Researcher: This site on an AMMECR1 domain-containing protein from Candidatus Lambdaproteobacteria mixes greasy side chains with arginines, lysine and exposed backbone. How can a 63-residue minibinder cover the first while satisfying the rest?

The target is: MGPSYYSDEQKKALLLLARKELEEKLLGKKYNQKAFSDPAFLAPRGCFVTLYKAGELRGCIGQLESDEPLGRLVPVLAVESALQDRRFAPVQGDELGQIVIEISVLTPPQAMGPGTIDQLLERLRPLVDGVILEAQGRRATFLPQVWEQLSSKKEFISSLCRKAALPADYWREGAMQLYTYQAHHFKEET

The starting binder is: RRFIDYQPILNVTVTVRPDGSIFVKPDNSDKEFEVSPEDENEDPFIFIENGKPVTFLELLKRR

Computed backbone of the complex, before any changes:
């Protein structure tokens, strides 16, 4: 995948859509959602909405895959990130002026092709690839930014196994399916 | 399929209360929350405790 799926104007529109929905939900400021009807937003895409306050995470919820148009998913995720991330207290309306919104749009996950586990690990690209693991009826993912915290490929895949409630070394010989995807991030200007 | 995941990974302090309940407090939050089996139907949390990753399910084992 080359440059972002969206133009700078489309990115600004999606960010404004998220912000307007938060303003409506938290402050009662209505907006015209039809103003965000660019045909590009009809495409279903996995998406995360991330909220920052003073440079720190304030909330983040998303979906890796969706059957809903991106333009309908973004406002839902914005509100969920503000109000339903259990790690944080709900965002208050008087906080919105201090919140910076980031949207991450995901490419559709693609199964990794055949190969030994060593060949599959060699193909993983730190900071570029998000990874989904499916095995034994279990499933887990790490977004591409997780590589900043788990920079070794072996530690990354071992931690992903553990996240899926599998043994840390399951990836060495266990039957599994791996998928990769990429994320394109854009953030409100500060 | 629908994955809901809480990203990025947070640095936390973990407390096991006398009744066996487990609470997690992110370092950048004033709020702690209880680790609960209710999260079994979603992509589980992973956290960083004392510089090491710890999973949601591993935390439940401390009860």
């Amino acid at each position: 995948m080359g440059p972002s799926y969206y133009s700078d104007e489309q990115k600004k529109a999606l960010l404004l859509l998220a912000r307007k929905e938060l303003e409506e939900k938290l402050l009662g400021k209505k907006y015209n959602q039809k103003a965000f009807s660019d045909p590009a937003f009809l495409a279903p895409r996995g998406c995360f909405v991330t909220l920052y306050k003073a440079g720190e995470l304030r909330g983040c919820i998303g979906q890796l895959e969706s059957d809903e148009p991106l333009g309908r998913l973004v406002p839902v995720l914005a509100v969920e990130s503000a109000l339903q991330d259990r790690r944080f207290a709900p965002v208050q309306g008087d906080e919105l002026g201090q919140i910076v919104i980031e949207i991450s749009v995901l490419t559709p996950p693609q199964a990794m092709g055949p190969g030994t586990i060593d060949q599959l690990l060699e193909r993983l690209r730190p900071l570029v690839d998000g990874v989904i693991l499916e095995a034994q009826g279990r499933r887990a993912t790490f977004l591409p930014q997780v590589w900043e915290q788990l920079s070794s490929k072996k530690e990354f895949i071992s931690s992903l196994c553990r996240k899926a409630a599998l043994p840390a070394d399951y990836w060495r010989e266990g039957a599994m399916q791996l998928y990769t995807y990429q994320a394109h991030h854009f953030k409100e200007e500060t | 399929r629908r994955f809901i995941d809480y990203q990025p990974i947070l640095n936390v302090t973990v407390t096991v209360r006398p009744d066996g309940s487990i609470f997690v407090k992110p370092d950048n939050s004033d709020k702690e929350f209880e680790v609960s089996p209710e999260d079994e139907n979603e992509d589980p949390f992973i956290f960083i405790e004392n510089g090491k990753p710890v999973t949601f399910l591993e935390l439940l084992k401390r009860r």

Modeller: It needs both nonpolar fit and well-placed polar partners. Every structure and binding outcome here is a computed prediction, not an assay measurement.

Researcher: What does the first trial, p.Asp5Ile, p.Pro53Ile and p.Leu57Phe in the binder, do?

Modeller: It gives a far better predicted binder, now the running best. Binder loop position 5 gives up a salt bridge to target Lys163 and only grazes the target. On a strand, Ile53 keeps the backbone hydrogen bond to target Arg162 and adds contact with Leu150, while helical Phe57 still meets target Ala165. Extra nonpolar burial may help, but no substitution is isolated.

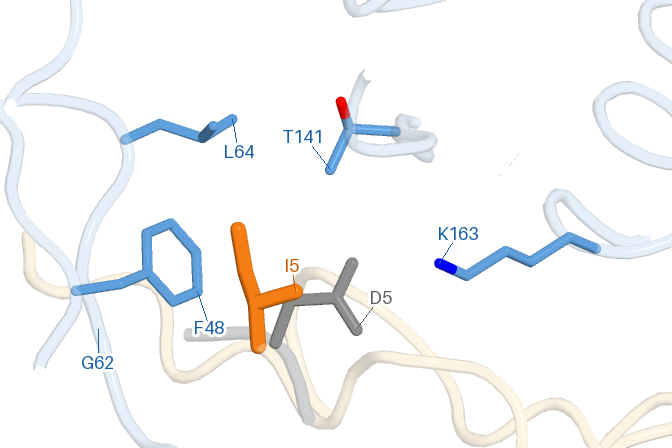
p.Asp5Ile near target Phe48, Gly62 and Lys163, with the old side chain gray, the new orange and target residues blue. Only one of the repeated predictions is pictured each time, with dashes for its possible hydrogen bonds; the text follows the consensus of the predictions, so the two can differ.

Researcher: And p.Ile46Phe, on a strand?

Modeller: Predicted binding is about the same, so Ile46 stays. The ring adds target Val146 to Phe142 and Lys163, but binder Ile9 loses a backbone hydrogen bond to target Gln149, perhaps cancelling the gain.

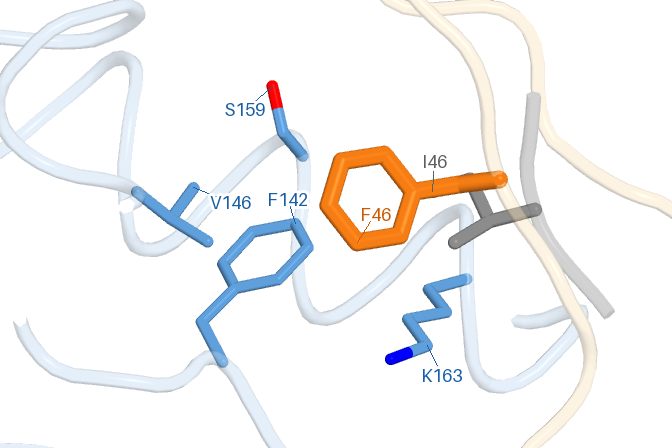
p.Ile46Phe with target Phe142, Val146 and Lys163.

Researcher: What about p.Phe45Leu, in the preceding loop?

Modeller: This is a better predicted binder and becomes the running best. Phenylalanine brushes target Arg86 and leucine makes no lasting contact, so the contacts leave the gain unexplained.

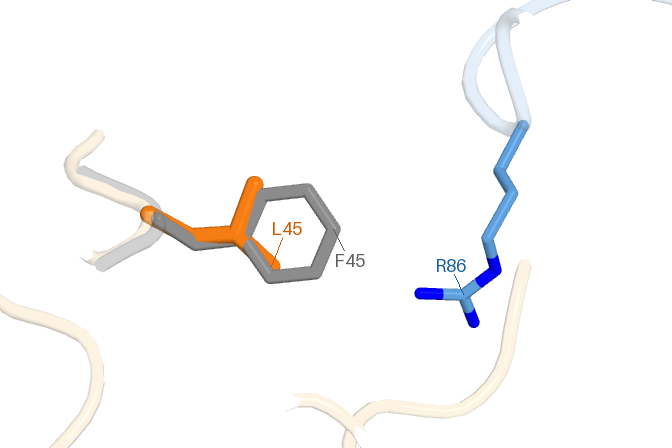
p.Phe45Leu with target Arg86.

Researcher: How does the loop substitution p.Lys31Tyr fare?

Modeller: It is an equally good predicted binder, roughly, and is not kept. Tyrosine extends contact from target Phe88 to Arg87 and Ala89, but binder Ser29 loses its hold on Arg87 and Phe88.

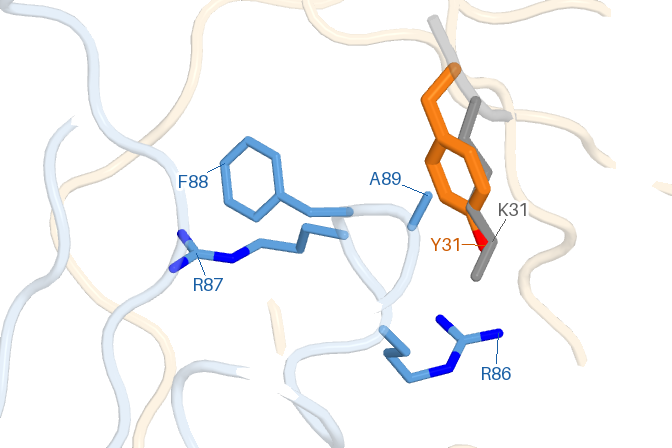
p.Lys31Tyr with target Arg87, Phe88 and Ala89.

Researcher: Next come p.Ile4Gly, p.Tyr6Trp and p.Glu42Gln, all in loops.

Modeller: Together they make a far poorer predicted binder. Position 4 loses its backbone pairing with target Gly62, position 6 leaves target Phe48 and Leu143, and neutral Gln42 forfeits a salt bridge to target Arg139. Any of these could matter.

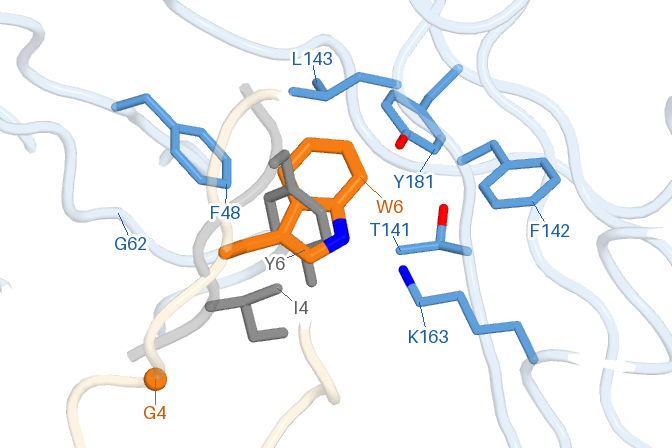
p.Tyr6Trp and p.Ile4Gly with target Phe48, Gly62 and Leu143.

Researcher: And p.Ser29Val?

Modeller: The result is a far poorer predicted binder. Valine still touches target Phe88 but lacks the hydroxyl to bond with the Arg87 backbone. That bond vanishes harmlessly with p.Lys31Tyr, so valine's branching may also strain this loop.

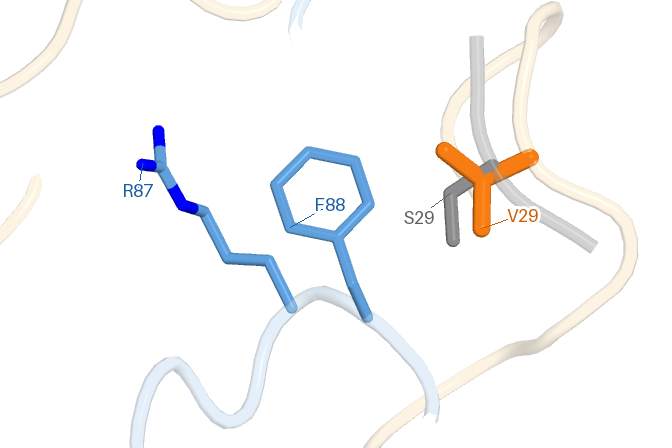
p.Ser29Val with target Arg87 and Phe88.

Researcher: What of p.Gln7Glu, p.Phe33Leu and p.Glu42Asp?

Modeller: That combination is a far poorer predicted binder. Glu7, replacing a loosely held glutamine, gains a salt bridge to target Lys163 and a bond to the Leu143 backbone. However, Leu33 loses target Arg87, and the shorter Asp42 loses the Arg139 bridge. These loop losses may outweigh the gains.

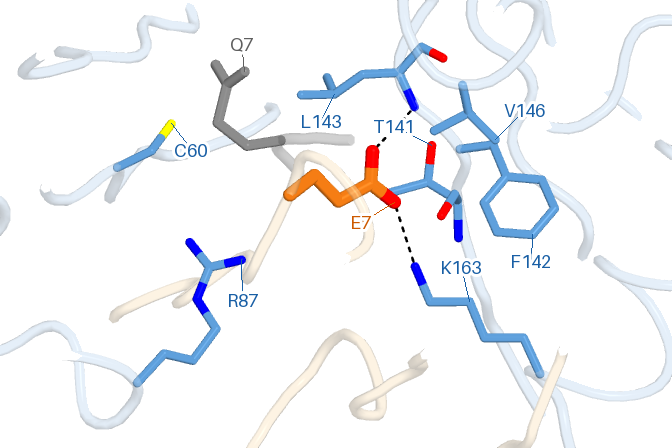
p.Gln7Glu with target Phe142, Leu143 and Lys163.

Researcher: Then p.Gln7Pro, p.Val16Glu and p.Lys31Tyr?

Modeller: They yield a better predicted binder, the new running best. Pro7 nestles against target Phe48, Cys60 and Leu143, and its backbone bonds to Arg87. Tyr31 again spans target Arg87 to Ala89, while strand position 16 stays off the interface. Proline may stiffen the loop in a useful shape, though it is not tested alone.

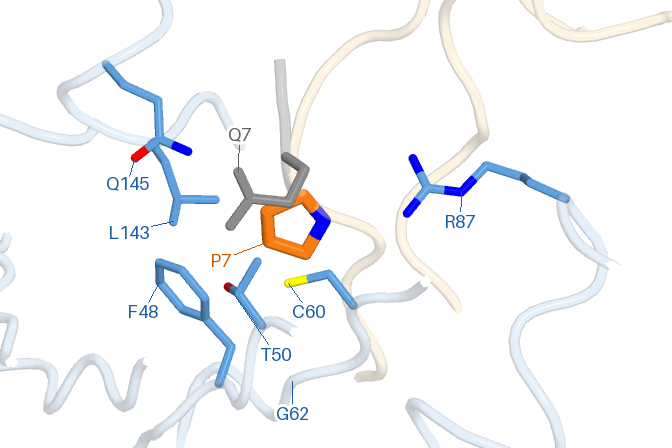
p.Gln7Pro with target Phe48, Cys60, Arg87 and Leu143.

Researcher: What follows from p.Pro8Ala, p.Ser36Thr and p.Lys61Glu?

Modeller: A poorer predicted binder. Ala8 loses proline's contact with target Leu57, and binder residues 6 to 8 all lose their backbone bonds to target Arg87, suggesting a looser loop. Neither Thr36 nor helical Glu61 holds the target, but they may share the blame.

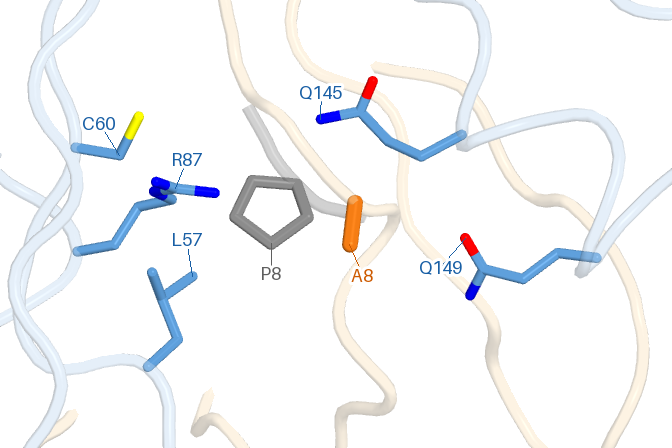
p.Pro8Ala with target Leu57, Cys60 and Arg87.

Researcher: And p.Ser36Thr with p.Asn41Glu and p.Phe56Ala?

Modeller: This too is a poorer predicted binder. Loop position 36 skims target Arg86 either way, and positions 41 and 56 remain off the interface. Binder Leu10 loses target Leu57, but the cause is unclear.

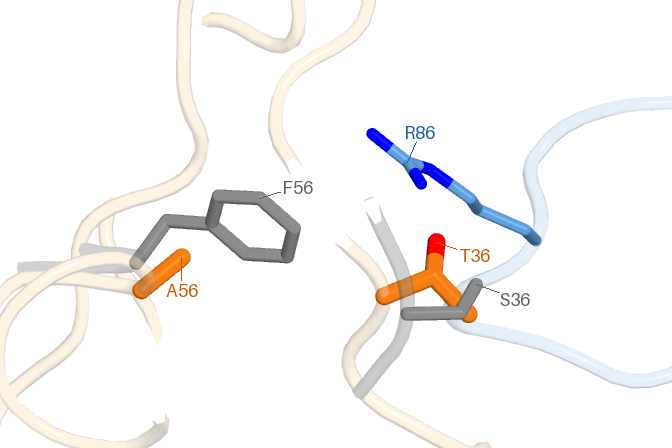
p.Ser36Thr and p.Phe56Ala with target Arg86.

Researcher: How about p.Leu10Lys?

Modeller: Lysine makes it a far poorer predicted binder. Leucine in this loop lies against target Leu57, Arg87 and Phe88, whereas lysine only grazes Gln149. A positive charge probably suits neither the greasy patch nor the arginine.

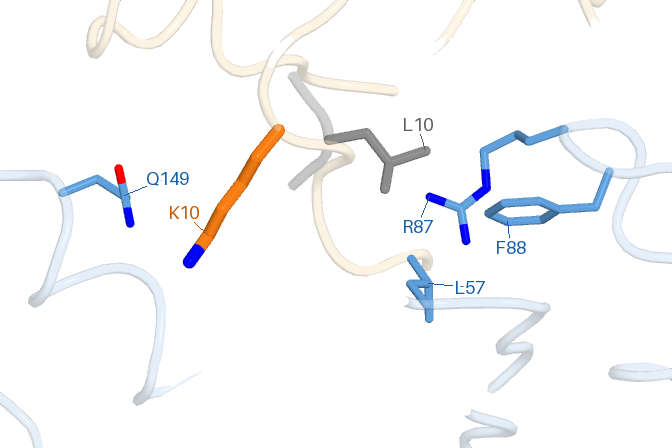
p.Leu10Lys with target Leu57, Arg87, Phe88 and Gln149.

Researcher: What does p.Ser36Thr do alone?

Modeller: It produces a far poorer predicted binder. A faint touch on target Arg86 goes, as does binder Ile48's contact with target Gln149, which hardly explains so large a drop. It may also contribute to both earlier setbacks that include it.

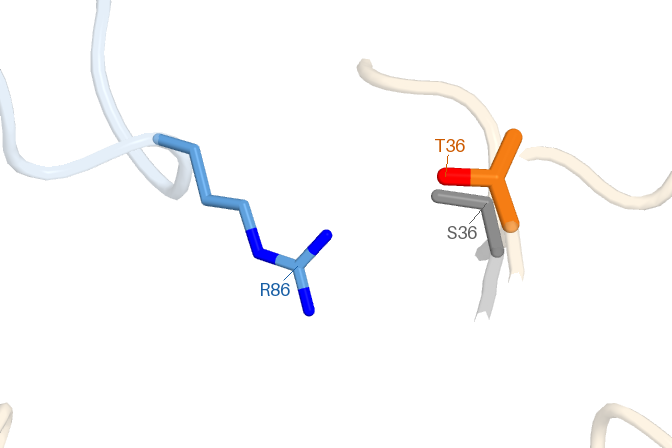
p.Ser36Thr with target Arg86.

Researcher: And p.Phe33Met, p.Pro44Arg and p.Leu45Met?

Modeller: These give a far poorer predicted binder. Both methionines touch target Arg87, but Arg44 loses proline's snug fit on target Ala140 and Lys163, and binder Asp43 loses its bond to the target Thr141 backbone. Repulsion from Lys163 is one possible cause.

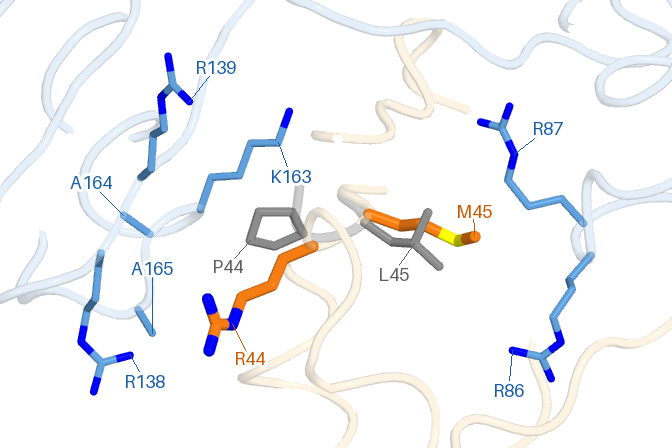
p.Pro44Arg and p.Leu45Met with target Arg86, Arg87 and Lys163.

Researcher: What happens with p.Phe3Ala, p.Ile5Glu and p.Glu58Leu?

Modeller: The design is a far poorer predicted binder, and cannot be placed reliably on the target. In the running best, Phe3 and Ile5 pair backbones with target Leu64 and Gly62, and helical Glu58 bridges to target Arg162. Which change matters most is unknown.

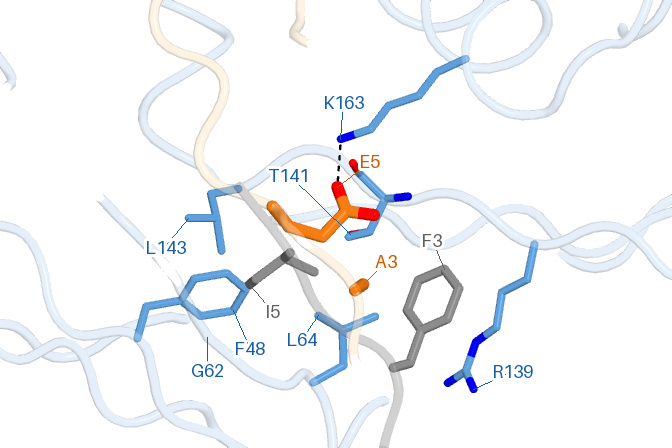
p.Ile5Glu and p.Phe3Ala with target Gly62, Leu64 and Arg139.

Researcher: And p.Glu38Asp?

Modeller: Shortening this loop side chain leaves a poorer predicted binder. Glutamate just reaches target Arg86 and aspartate does not. Weaker charge attraction is possible, but the evidence is thin.

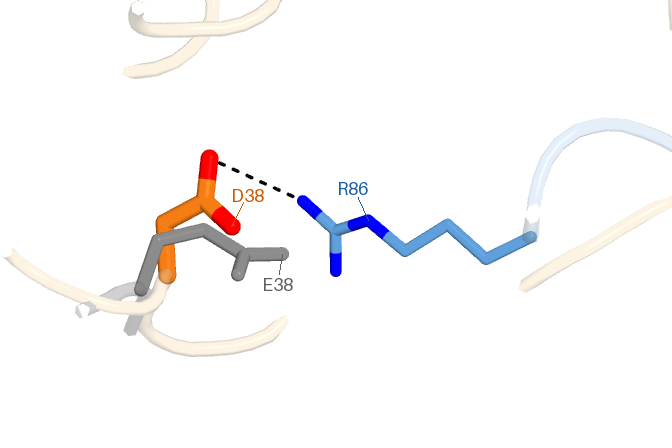
p.Glu38Asp with target Arg86.

Researcher: What about p.Phe33Gln, p.Asp43Ser and p.Ile48Asn?

Modeller: Out comes a far poorer predicted binder. Gln33 trades target Arg87 for Arg86, Ser43 loses both the target Thr141 bond and the Lys163 bridge, and Asn48, on a strand, leaves target Gln149. The losses cannot be separated.

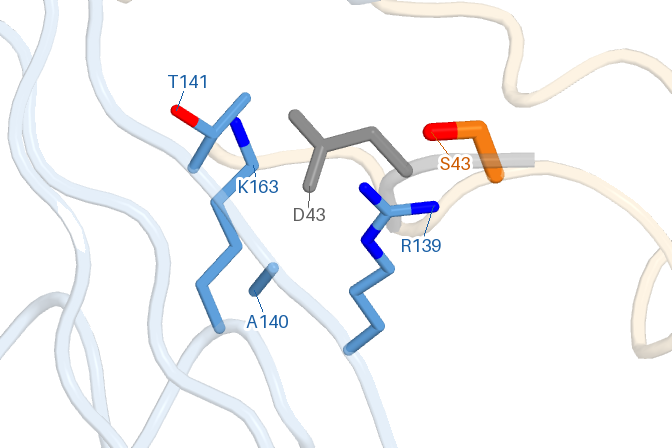
p.Asp43Ser with target Thr141 and Lys163.

Researcher: And p.Asp43Glu?

Modeller: It is a poorer predicted binder. Glutamate keeps both bonds to target Thr141 and Lys163, yet binder Phe3 and Tyr6 lose backbone bonds to target Leu64 and Arg87. The extra methylene may shift how the binder sits.

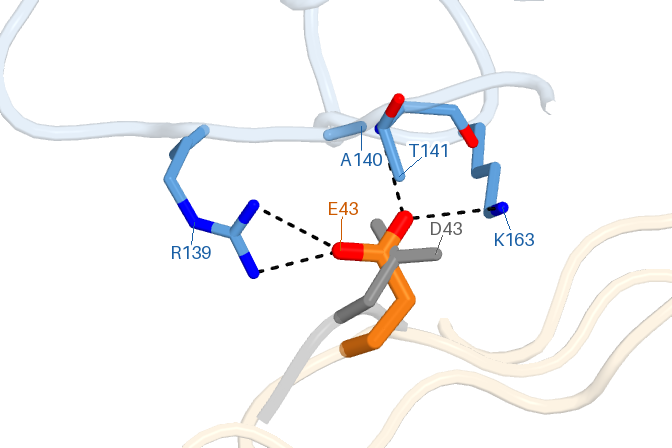
p.Asp43Glu with target Ala140, Thr141 and Lys163.

Researcher: Which design is best overall?

Modeller: The one carrying p.Asp5Ile, p.Gln7Pro, p.Val16Glu, p.Lys31Tyr, p.Phe45Leu, p.Pro53Ile and p.Leu57Phe. It is a far better predicted binder than the start, with a confidently modelled interface.

Its sequence is: RRFIIYPPILNVTVTERPDGSIFVKPDNSDYEFEVSPEDENEDPLIFIENGKIVTFFELLKRR

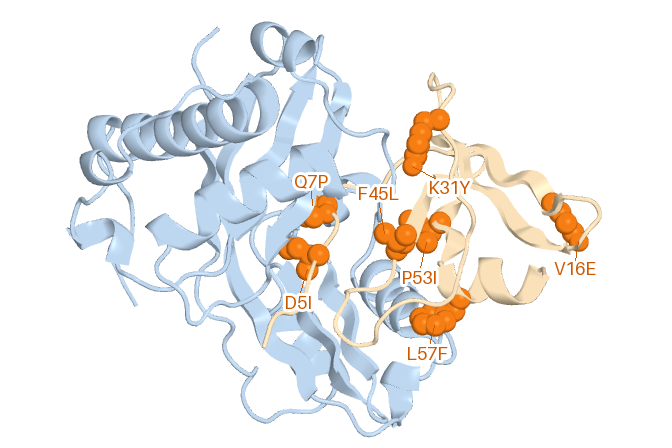
The final complex, target pale blue and binder pale orange, with side chains that differ from the start as orange spheres.

Researcher: So what does this target want?

Modeller: The predictions favor an extended binder loop, with nonpolar Phe3 and Ile5 pairing backbones with target Leu64 and Gly62, and Tyr6, Pro7 and Pro8 offering backbone to target Arg87. They favor leucine at binder position 10 against target Leu57 and Phe88, with aromatic Tyr31 and Phe33 beside target Arg87.

Around target Lys163 and Arg162, they favor the binder's short acid Asp43, compact Pro44 and acidic Glu58, with nonpolar Ile46, Ile53 and Phe57 covering target Phe142, Leu150 and Ala165. Several of these preferences rest on grouped substitutions.

Single substitutions argue against lysine at binder position 10, branched residues replacing Ser29 or Ser36, and changing the length of the acids at 38 and 43. Extra contacts alone do not ensure a better predicted binder.